# Shaping a nanobody against a putative pterin dehydratase

The target is a putative pterin-4-alpha-carbinolamine dehydratase from Neptunomonas, and the binder is a 112-residue nanobody.

Target sequence: MSLEQKTCEACRADAPRVEGDALLHYLEQVSQWTLIDESTEAKISRVYTFADFATAWSFVDKVAALAEAEDHHPKLILEWGKVEVCWWTHKITGLHQNDFICAAKTDRIFAQSTDTES

Starting nanobody: EVQLVESGGGLVQAGGSLRLSCVASGISLENLILAWYRQPPGNERDWVATIFKTTIWLADSVKGRFTVSRDNAKNTLYLQMNSLEPEDTATYYCWDFNNKIWGQGTLVTVSS

The predicted pose of the binder on its target:
Amino acid sequence: MSLEQKTCEACRADAPRVEGDALLHYLEQVSQWTLIDESTEAKISRVYTFADFATAWSFVDKVAALAEAEDHHPKLILEWGKVEVCWWTHKITGLHQNDFICAAKTDRIFAQSTDTES
Amino acid sequence: EVQLVESGGGLVQAGGSLRLSCVASGISLENLILAWYRQPPGNERDWVATIFKTTIWLADSVKGRFTVSRDNAKNTLYLQMNSLEPEDTATYYCWDFNNKIWGQGTLVTVSS
């Protein structure tokens, strides 16, 4: 089952972080996401580009809906023609499988927004 | 062209130390996710360590004995191996995760 098909699960405060070899395995599945190592908290981030503010805003709205549905919430930065999405898990001060699940679903939202349906 | 070249392997007695180098050309190592892997004779390649910026992850089997560092001025990744044991015998490879490039490997043999 691919990451985008999974559902986020409640994260226990004592859940182990995704680190080392497991980190590499997950990063390969969300290959356009960048690992951020700031202070003591590992995060993953991707910047998406759009034609204007309105289309970027529509994308943000869809990612926010995803966050509510999964009960897992990202940092979102909206600019003209650009959105940065950052996933991590505050409870464990780092990365959990949920962050990669949500990253994959964020990519799917983006792909659908650029895939003009007939 | 991006290349990774490992060196520093050799024969060492159990309890000894060895430092492996992985020199990169064609790209800066500074912002890459880099890893060390090893392949014992007749076995599959095993993960040893990962480094990204200042964060280092080590396999449980090598914690307390191995360390990883990067010298950005020399564009070189290092693996310091201490308290070596015969089970550490393997060909050691550096891996550039971002560009999907393996080095050629350097053989480490630990004699009892």

The target site runs from E19 and G20 through a helix bearing D21, L23, L24, L27 and E28, then along a strand (L35 to D37) and the stretch from T40 to A42. Numbering is sequential along each chain and follows no antibody scheme.

All structures and outcomes here are computed, and none has been measured. Each mutant is made from, and compared with, the best design so far, called the template. Substitutions are always in the nanobody.

## 1. Position 55

Q: T55, in CDR2, hydrogen-bonds to target D37. Can you tell me if T to L at position 55 compromises binding?

A: It doesn't; predicted binding is much stronger, and this mutant becomes the template. Leucine rests against target D37, T40 and A42, while nanobody K53 gains contact with D37 and T54 hydrogen-bonds to it. A nonpolar side chain probably fits here while its neighbours satisfy the aspartate.

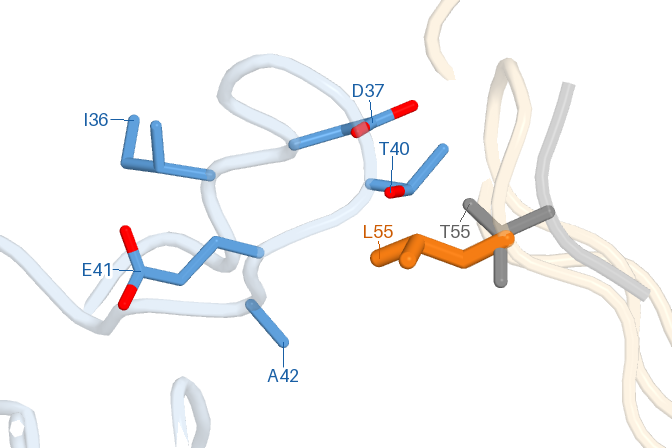
T to L at position 55 near target D37, T40 and A42, with the old side chain gray, the new one orange and target residues blue. Throughout, dashed lines are the polar contacts of just the one model drawn; the discussion ignores those that don't recur across predictions.

## 2. Position 55

Q: L55 touches target D37, T40 and A42. Could L to I at position 55 boost affinity?

A: No, predicted binding falls sharply. Isoleucine keeps D37 and A42 but loses T40. It is just as nonpolar but branches nearer the backbone, so shape probably matters.

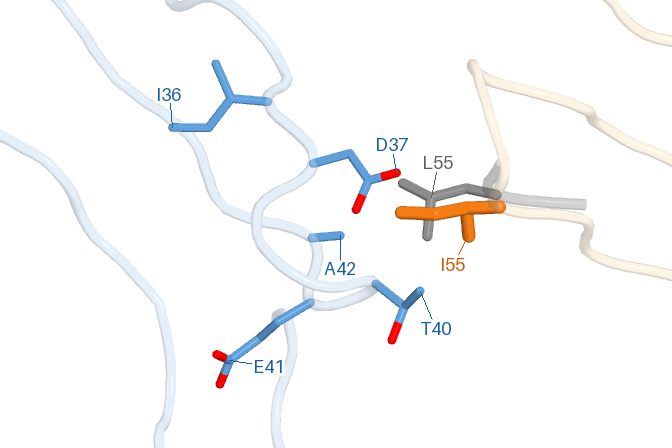
L to I at position 55, with target D37, T40 and A42.

## 3. Position 55

Q: L55 still meets target D37, T40 and A42. Is the effect of L to M at position 55 positive, negative, or null?

A: Negative, in the prediction. Methionine reaches target L35 but loses T40. Nanobody F52 and K53 lose contact with D37, and T54 loses its backbone hydrogen bond there, suggesting that the unbranched chain seats the loop less well.

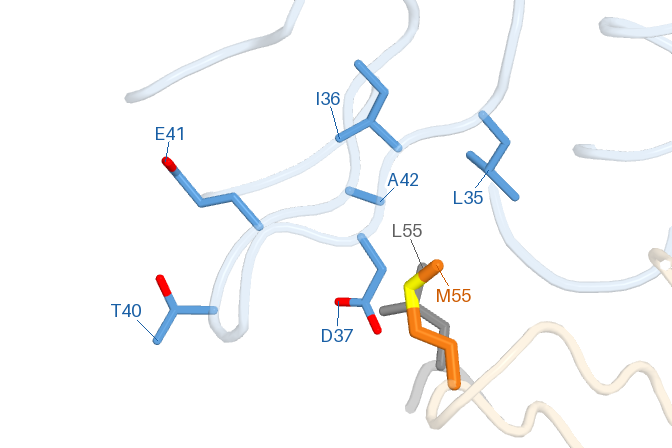
L to M at position 55, with target L35, D37, T40 and A42.

## 4. Positions 50 and 54

Q: In CDR2, T50 only grazes target G20 and L24, while T54 bonds to target D37 through backbone and side chain. What would you expect from T to V at position 50 with T to R at position 54?

A: Expect stronger binding, probably; this becomes the template. V50 sits against G20 and L24, and R54 keeps just the backbone bond. Trading a hydroxyl for a methyl plausibly suits that nonpolar patch, though neither substitution is tested alone.

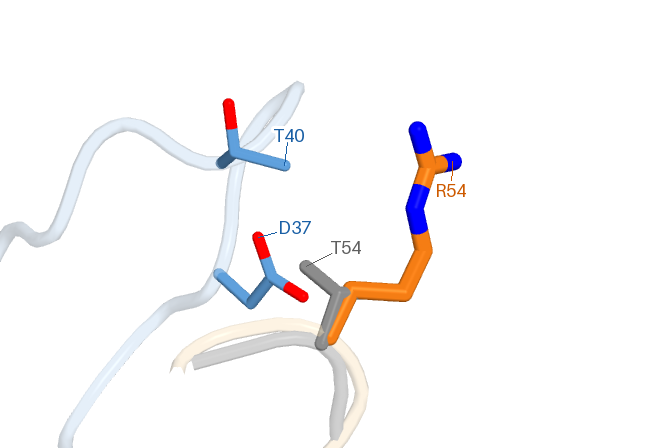
T to R at position 54, with target D37 and T40.

## 5. Positions 53 and 58

Q: In CDR2, K53 leans on target D37, and L58 has no lasting target contact. Does K to Q at position 53 with L to Y at position 58 compromise binding?

A: No, predicted binding strengthens, and both substitutions enter the template. Q53 still touches D37, Y58 makes no steady contact, and nanobody W57 gains a hydrogen bond to target E19. The benefit may be indirect and cannot be assigned to either substitution.

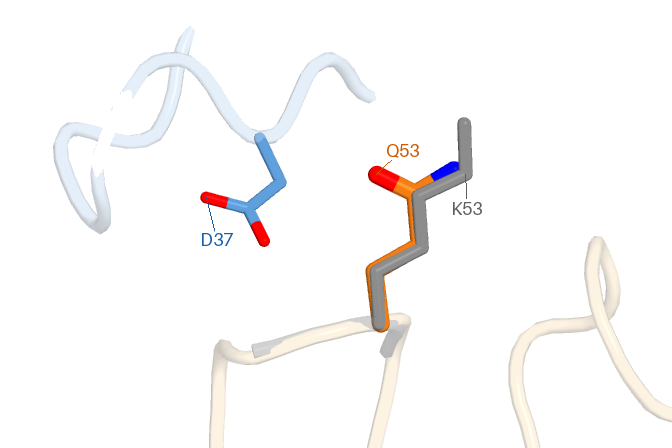
K to Q at position 53, with target D37.

## 6. Positions 52 and 53

Q: F52, in CDR2, lies along target L35, I36 and D37, and Q53 touches D37. Could F to L at position 52 with Q to N at position 53 boost affinity?

A: No, the pair likely reduces it. L52 keeps L35 and I36 but loses D37, which N53 only brushes. Both side chains are smaller and probably leave the strand less well covered.

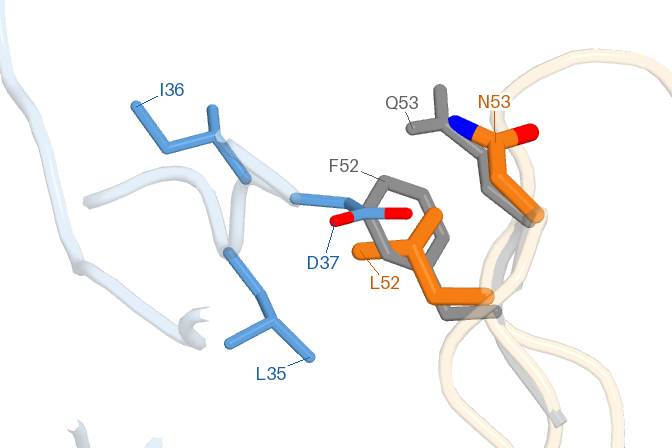
F to L at position 52 and Q to N at position 53, with target L35, I36 and D37.

## 7. Position 54

Q: R54 hydrogen-bonds through its backbone to target D37. Is the effect of R to E at position 54 positive, negative, or null?

A: Essentially null, as modelled, so arginine stays. Glutamate makes the same backbone bond. Since reversing the charge does so little, the main chain probably provides the useful contact.

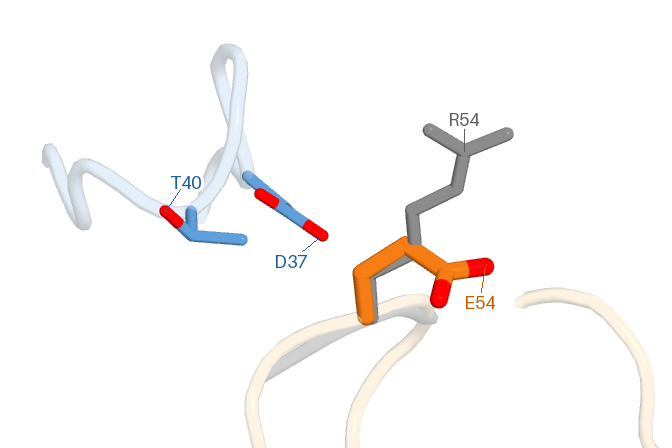
R to E at position 54, with target D37 and T40.

## 8. Position 50

Q: V50 sits against target G20 and L24. What would you expect from V to Q at position 50?

A: Expect weaker binding, likely. Glutamine keeps both contacts and adds a hydrogen bond to the G20 backbone. That bond may not repay the cost of taking an amide out of water and placing it beside a leucine.

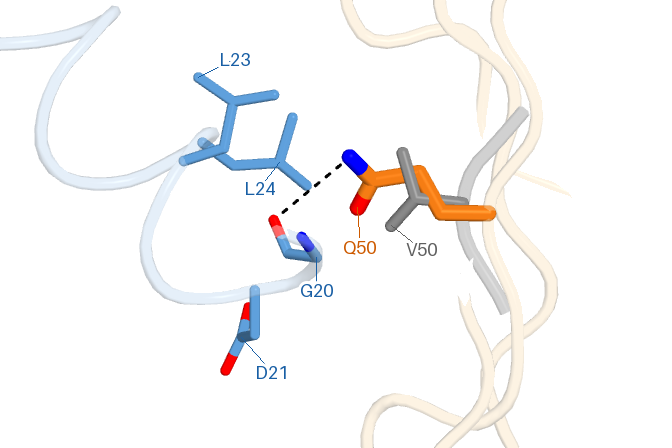
V to Q at position 50, with target G20, D21, L23 and L24.

## 9. Positions 97 and 100

Q: In CDR3, F97 covers target L24, L27 and E28, and K100 grazes E28. Tell me, does F to L at position 97 with K to R at position 100 compromise binding?

A: Yes, severely, in the prediction. L97 loses L24, although nanobody Y37 now touches it, and R100 merely brushes target S31. The missing ring is a plausible cause, but the two substitutions are not separated.

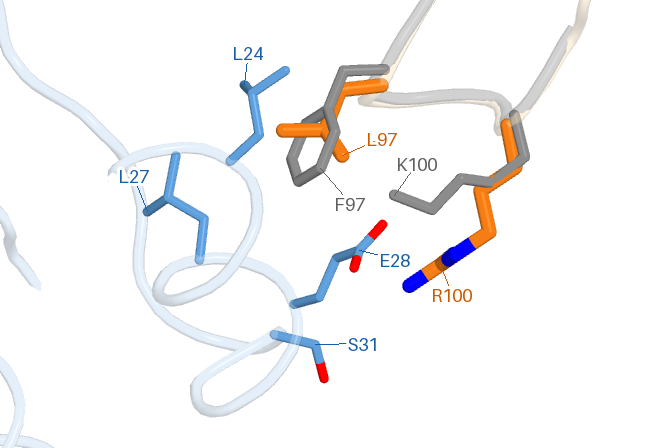
F to L at position 97 and K to R at position 100, with target L24, L27, E28 and S31.

## 10. Positions 55 and 57

Q: In this template, L55 touches target L35, D37, T40 and A42. W57, also in CDR2, lies against target E19, G20 and L23 and hydrogen-bonds to E19. Could L to Q at position 55 with W to R at position 57 boost affinity?

A: No, predicted binding is far weaker. The mutant has no reliable placement on the target, so its contacts are unknown. Losing two largely nonpolar side chains may be the cause.

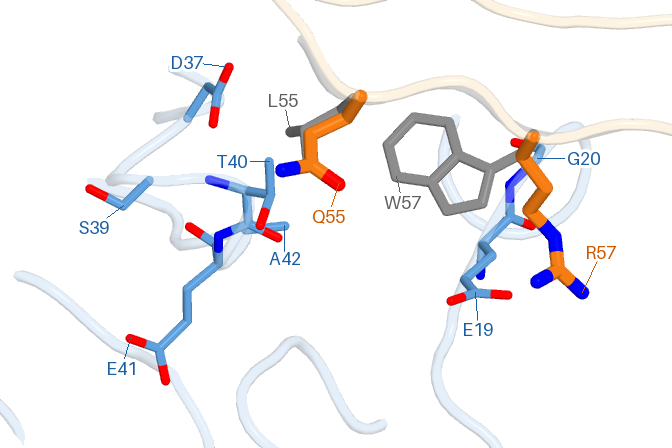
L to Q at position 55 and W to R at position 57, overlaid on the template's pose, with target E19, G20, D37, T40 and A42.

## 11. Positions 52 and 97

Q: F52 covers target L35, I36 and D37, and F97 covers target L24, L27 and E28. Is the effect of F to Y at position 52 with F to L at position 97 positive, negative, or null?

A: Strongly negative, as computed, and no trustworthy arrangement emerges. Leucine at 97 also featured in mutant 9, so the added hydroxyl at 52 need not be responsible.

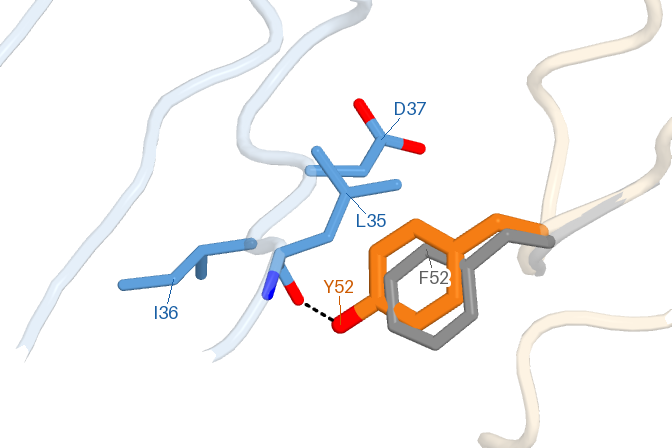
F to Y at position 52, with target L35, I36 and D37.

## 12. Position 97

Q: F97 spans target L24, L27 and E28. What would you expect from F to V at position 97?

A: Expect much weaker binding, probably. Valine reaches only L24. This single substitution isolates the position and suggests that a nonpolar side chain must also be large enough to bridge neighbouring turns of the helix.

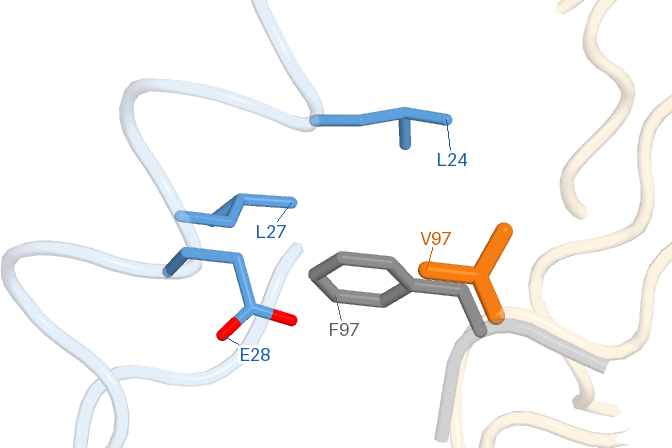
F to V at position 97, with target L24, L27 and E28.

## 13. Positions 50 and 55

Q: V50 touches target G20 and L24, and L55 touches target L35, D37, T40 and A42. Does V to I at position 50 with L to Q at position 55 compromise binding?

A: Yes, predicted binding suffers greatly. I50 keeps valine's contacts. Q55 hydrogen-bonds to D37 and the T40 backbone but loses L35 and A42, and nanobody W57 loses its bond to target E19. Lost nonpolar contact at 55 is the likelier cause, though I50 may contribute.

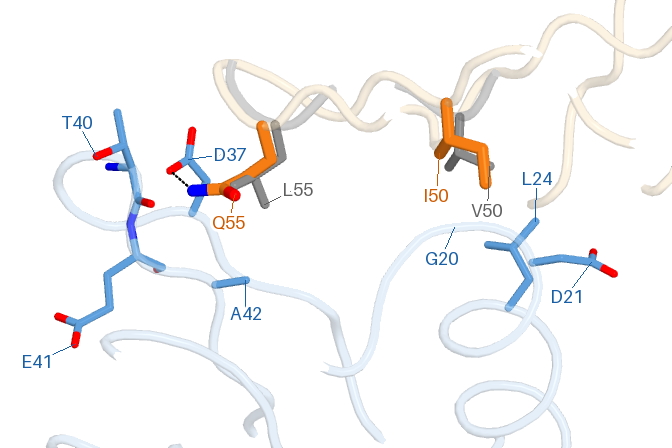
V to I at position 50 and L to Q at position 55, with target G20, L24, D37, T40 and A42.

## 14. Positions 55 and 57

Q: L55 sits among target L35, D37, T40 and A42, and W57 against target E19, G20 and L23. Could L to F at position 55 with W to R at position 57 boost affinity?

A: No, it likely falls steeply, and the modelled position of the nanobody is too uncertain to give contacts. Arginine might seem a partner for E19, but both mutants carrying it also change L55, so its own effect is unresolved.

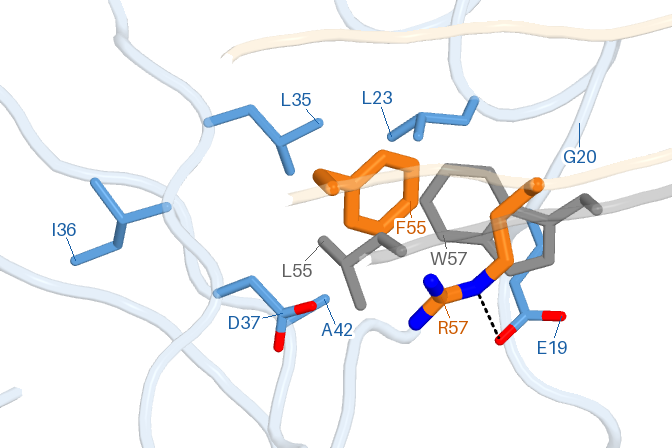
L to F at position 55 and W to R at position 57, with target E19, G20, L23, L35, D37 and A42.

## 15. Positions 53 and 55

Q: Q53 touches target D37, as does L55, along with L35, T40 and A42. Is the effect of Q to W at position 53 with L to S at position 55 positive, negative, or null?

A: Strongly negative, by prediction. W53 still touches only D37, and S55 keeps nothing but a hydrogen bond to it. Serine resembles the starting threonine and probably leaves leucine's space unfilled, though tryptophan may share the blame.

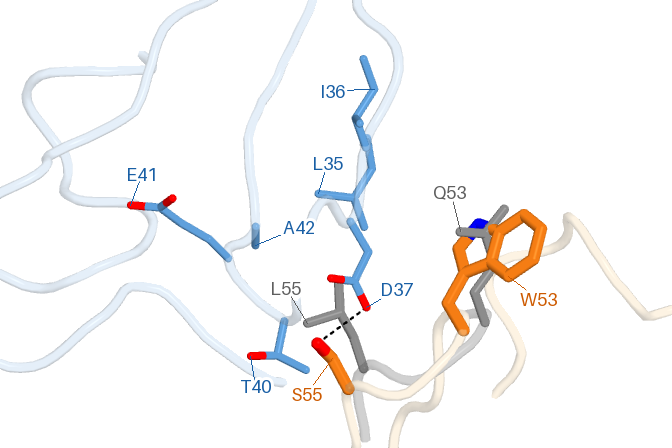
Q to W at position 53 and L to S at position 55, with target L35, D37, T40 and A42.

## 16. Positions 54 and 55

Q: R54 bonds through its backbone to target D37, and L55 contacts target L35, D37, T40 and A42. What would you expect from R to Y at position 54 with L to Y at position 55?

A: Expect weaker binding, likely. Both tyrosines hydrogen-bond to D37; Y54 also touches T40, and Y55 bonds to the backbone of T40 and A42. However, Y55 misses L35, and nanobody F52 and Q53 lose D37. The two rings may displace the rest of the loop.

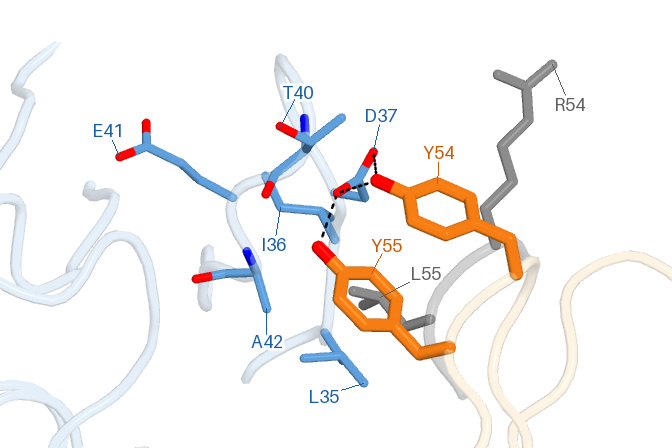
R to Y at position 54 and L to Y at position 55, with target L35, D37, T40 and A42.

## 17. Positions 52 and 97

Q: F52 rests on target L35, I36 and D37, and F97 on target L24, L27 and E28. Can you tell me if F to I at position 52 with F to H at position 97 compromises binding?

A: Yes, predicted binding is far poorer, with no dependable pose. Isoleucine lacks a flat face, and histidine is smaller and more polar than phenylalanine, so either could loosen the fit.

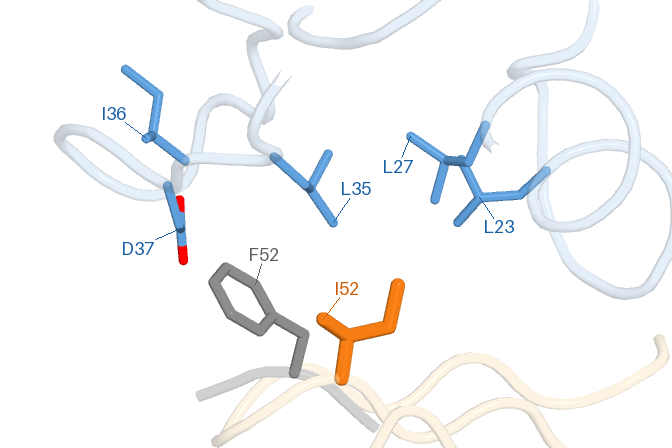
F to I at position 52, with target L23, L27, L35, I36 and D37.

## 18. Position 97

Q: F97 lies across target L24, L27 and E28. Could F to E at position 97 boost affinity?

A: No, it likely reduces it greatly. Glutamate touches only L24 and brings a negative charge close to E28. Repulsion probably adds to the loss of nonpolar coverage.

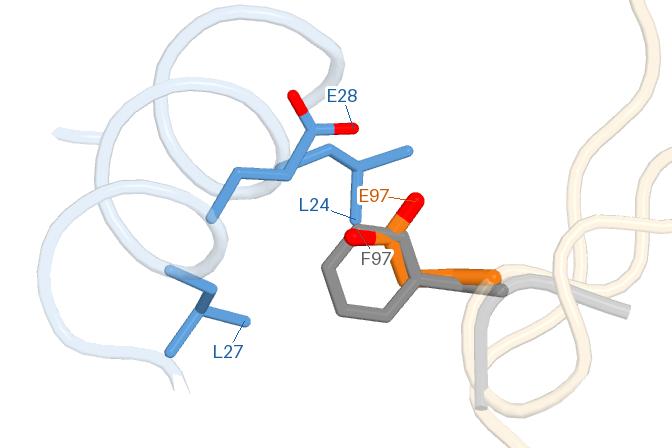
F to E at position 97, with target L24, L27 and E28.

## 19. Positions 50 and 54

Q: V50 contacts target G20 and L24, and R54 makes a backbone bond to target D37. Is the effect of V to T at position 50 with R to S at position 54 positive, negative, or null?

A: Negative, as modelled. T50 again only skims G20 and L24, while S54 adds a side-chain hydrogen bond to D37. This nearly reverses mutant 4. Given that position 54 tolerates glutamate, losing valine is the likelier explanation.

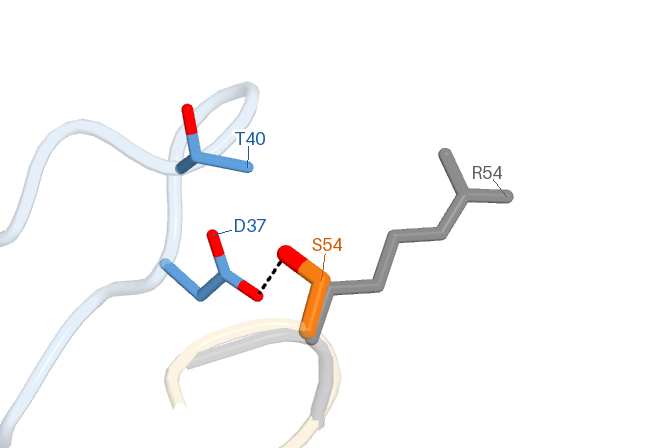
R to S at position 54, with target D37 and T40.

## What this target wants

The best design overall is mutant 5, carrying V50, Q53, R54, L55 and Y58. It has a confidently modelled interface and is predicted to bind far better than the start.

Final nanobody: EVQLVESGGGLVQAGGSLRLSCVASGISLENLILAWYRQPPGNERDWVAVIFQRLIWYADSVKGRFTVSRDNAKNTLYLQMNSLEPEDTATYYCWDFNNKIWGQGTLVTVSS

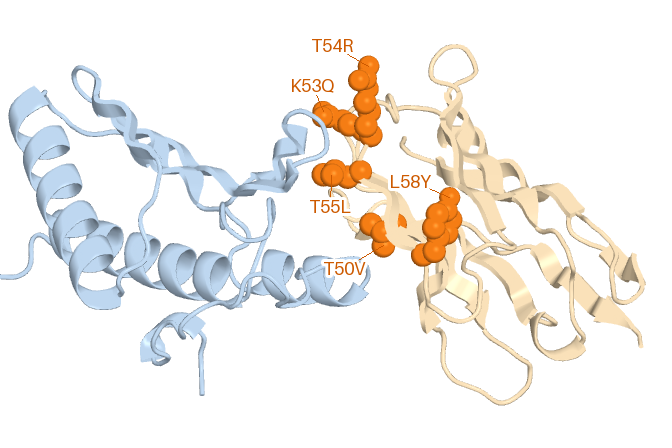
The whole final complex, with the target pale blue, the nanobody pale orange and side chains that differ from the start as orange spheres.

The predictions favor well-fitted nonpolar side chains, even on this acidic surface. The clearest preferences are leucine at nanobody position 55, among target L35, D37, T40 and A42, and phenylalanine at 97, across target L24, L27 and E28. Valine suits position 50, against target G20 and L24.

They also favor keeping F52 on the target strand and W57 by target E19, G20 and L23, although these are replaced only in pairs. Position 54 needs its backbone bond to target D37, it seems, more than any particular charge. Nanobody I33 on target L35, Y37 on D21 and W47 on G20 and D21 complete the interface but remain untested.

The predictions argue against altering leucine's shape at 55, shrinking the side chain at 97 or making it acidic, and choosing polar residues at 50 or 55 for the sake of extra hydrogen bonds.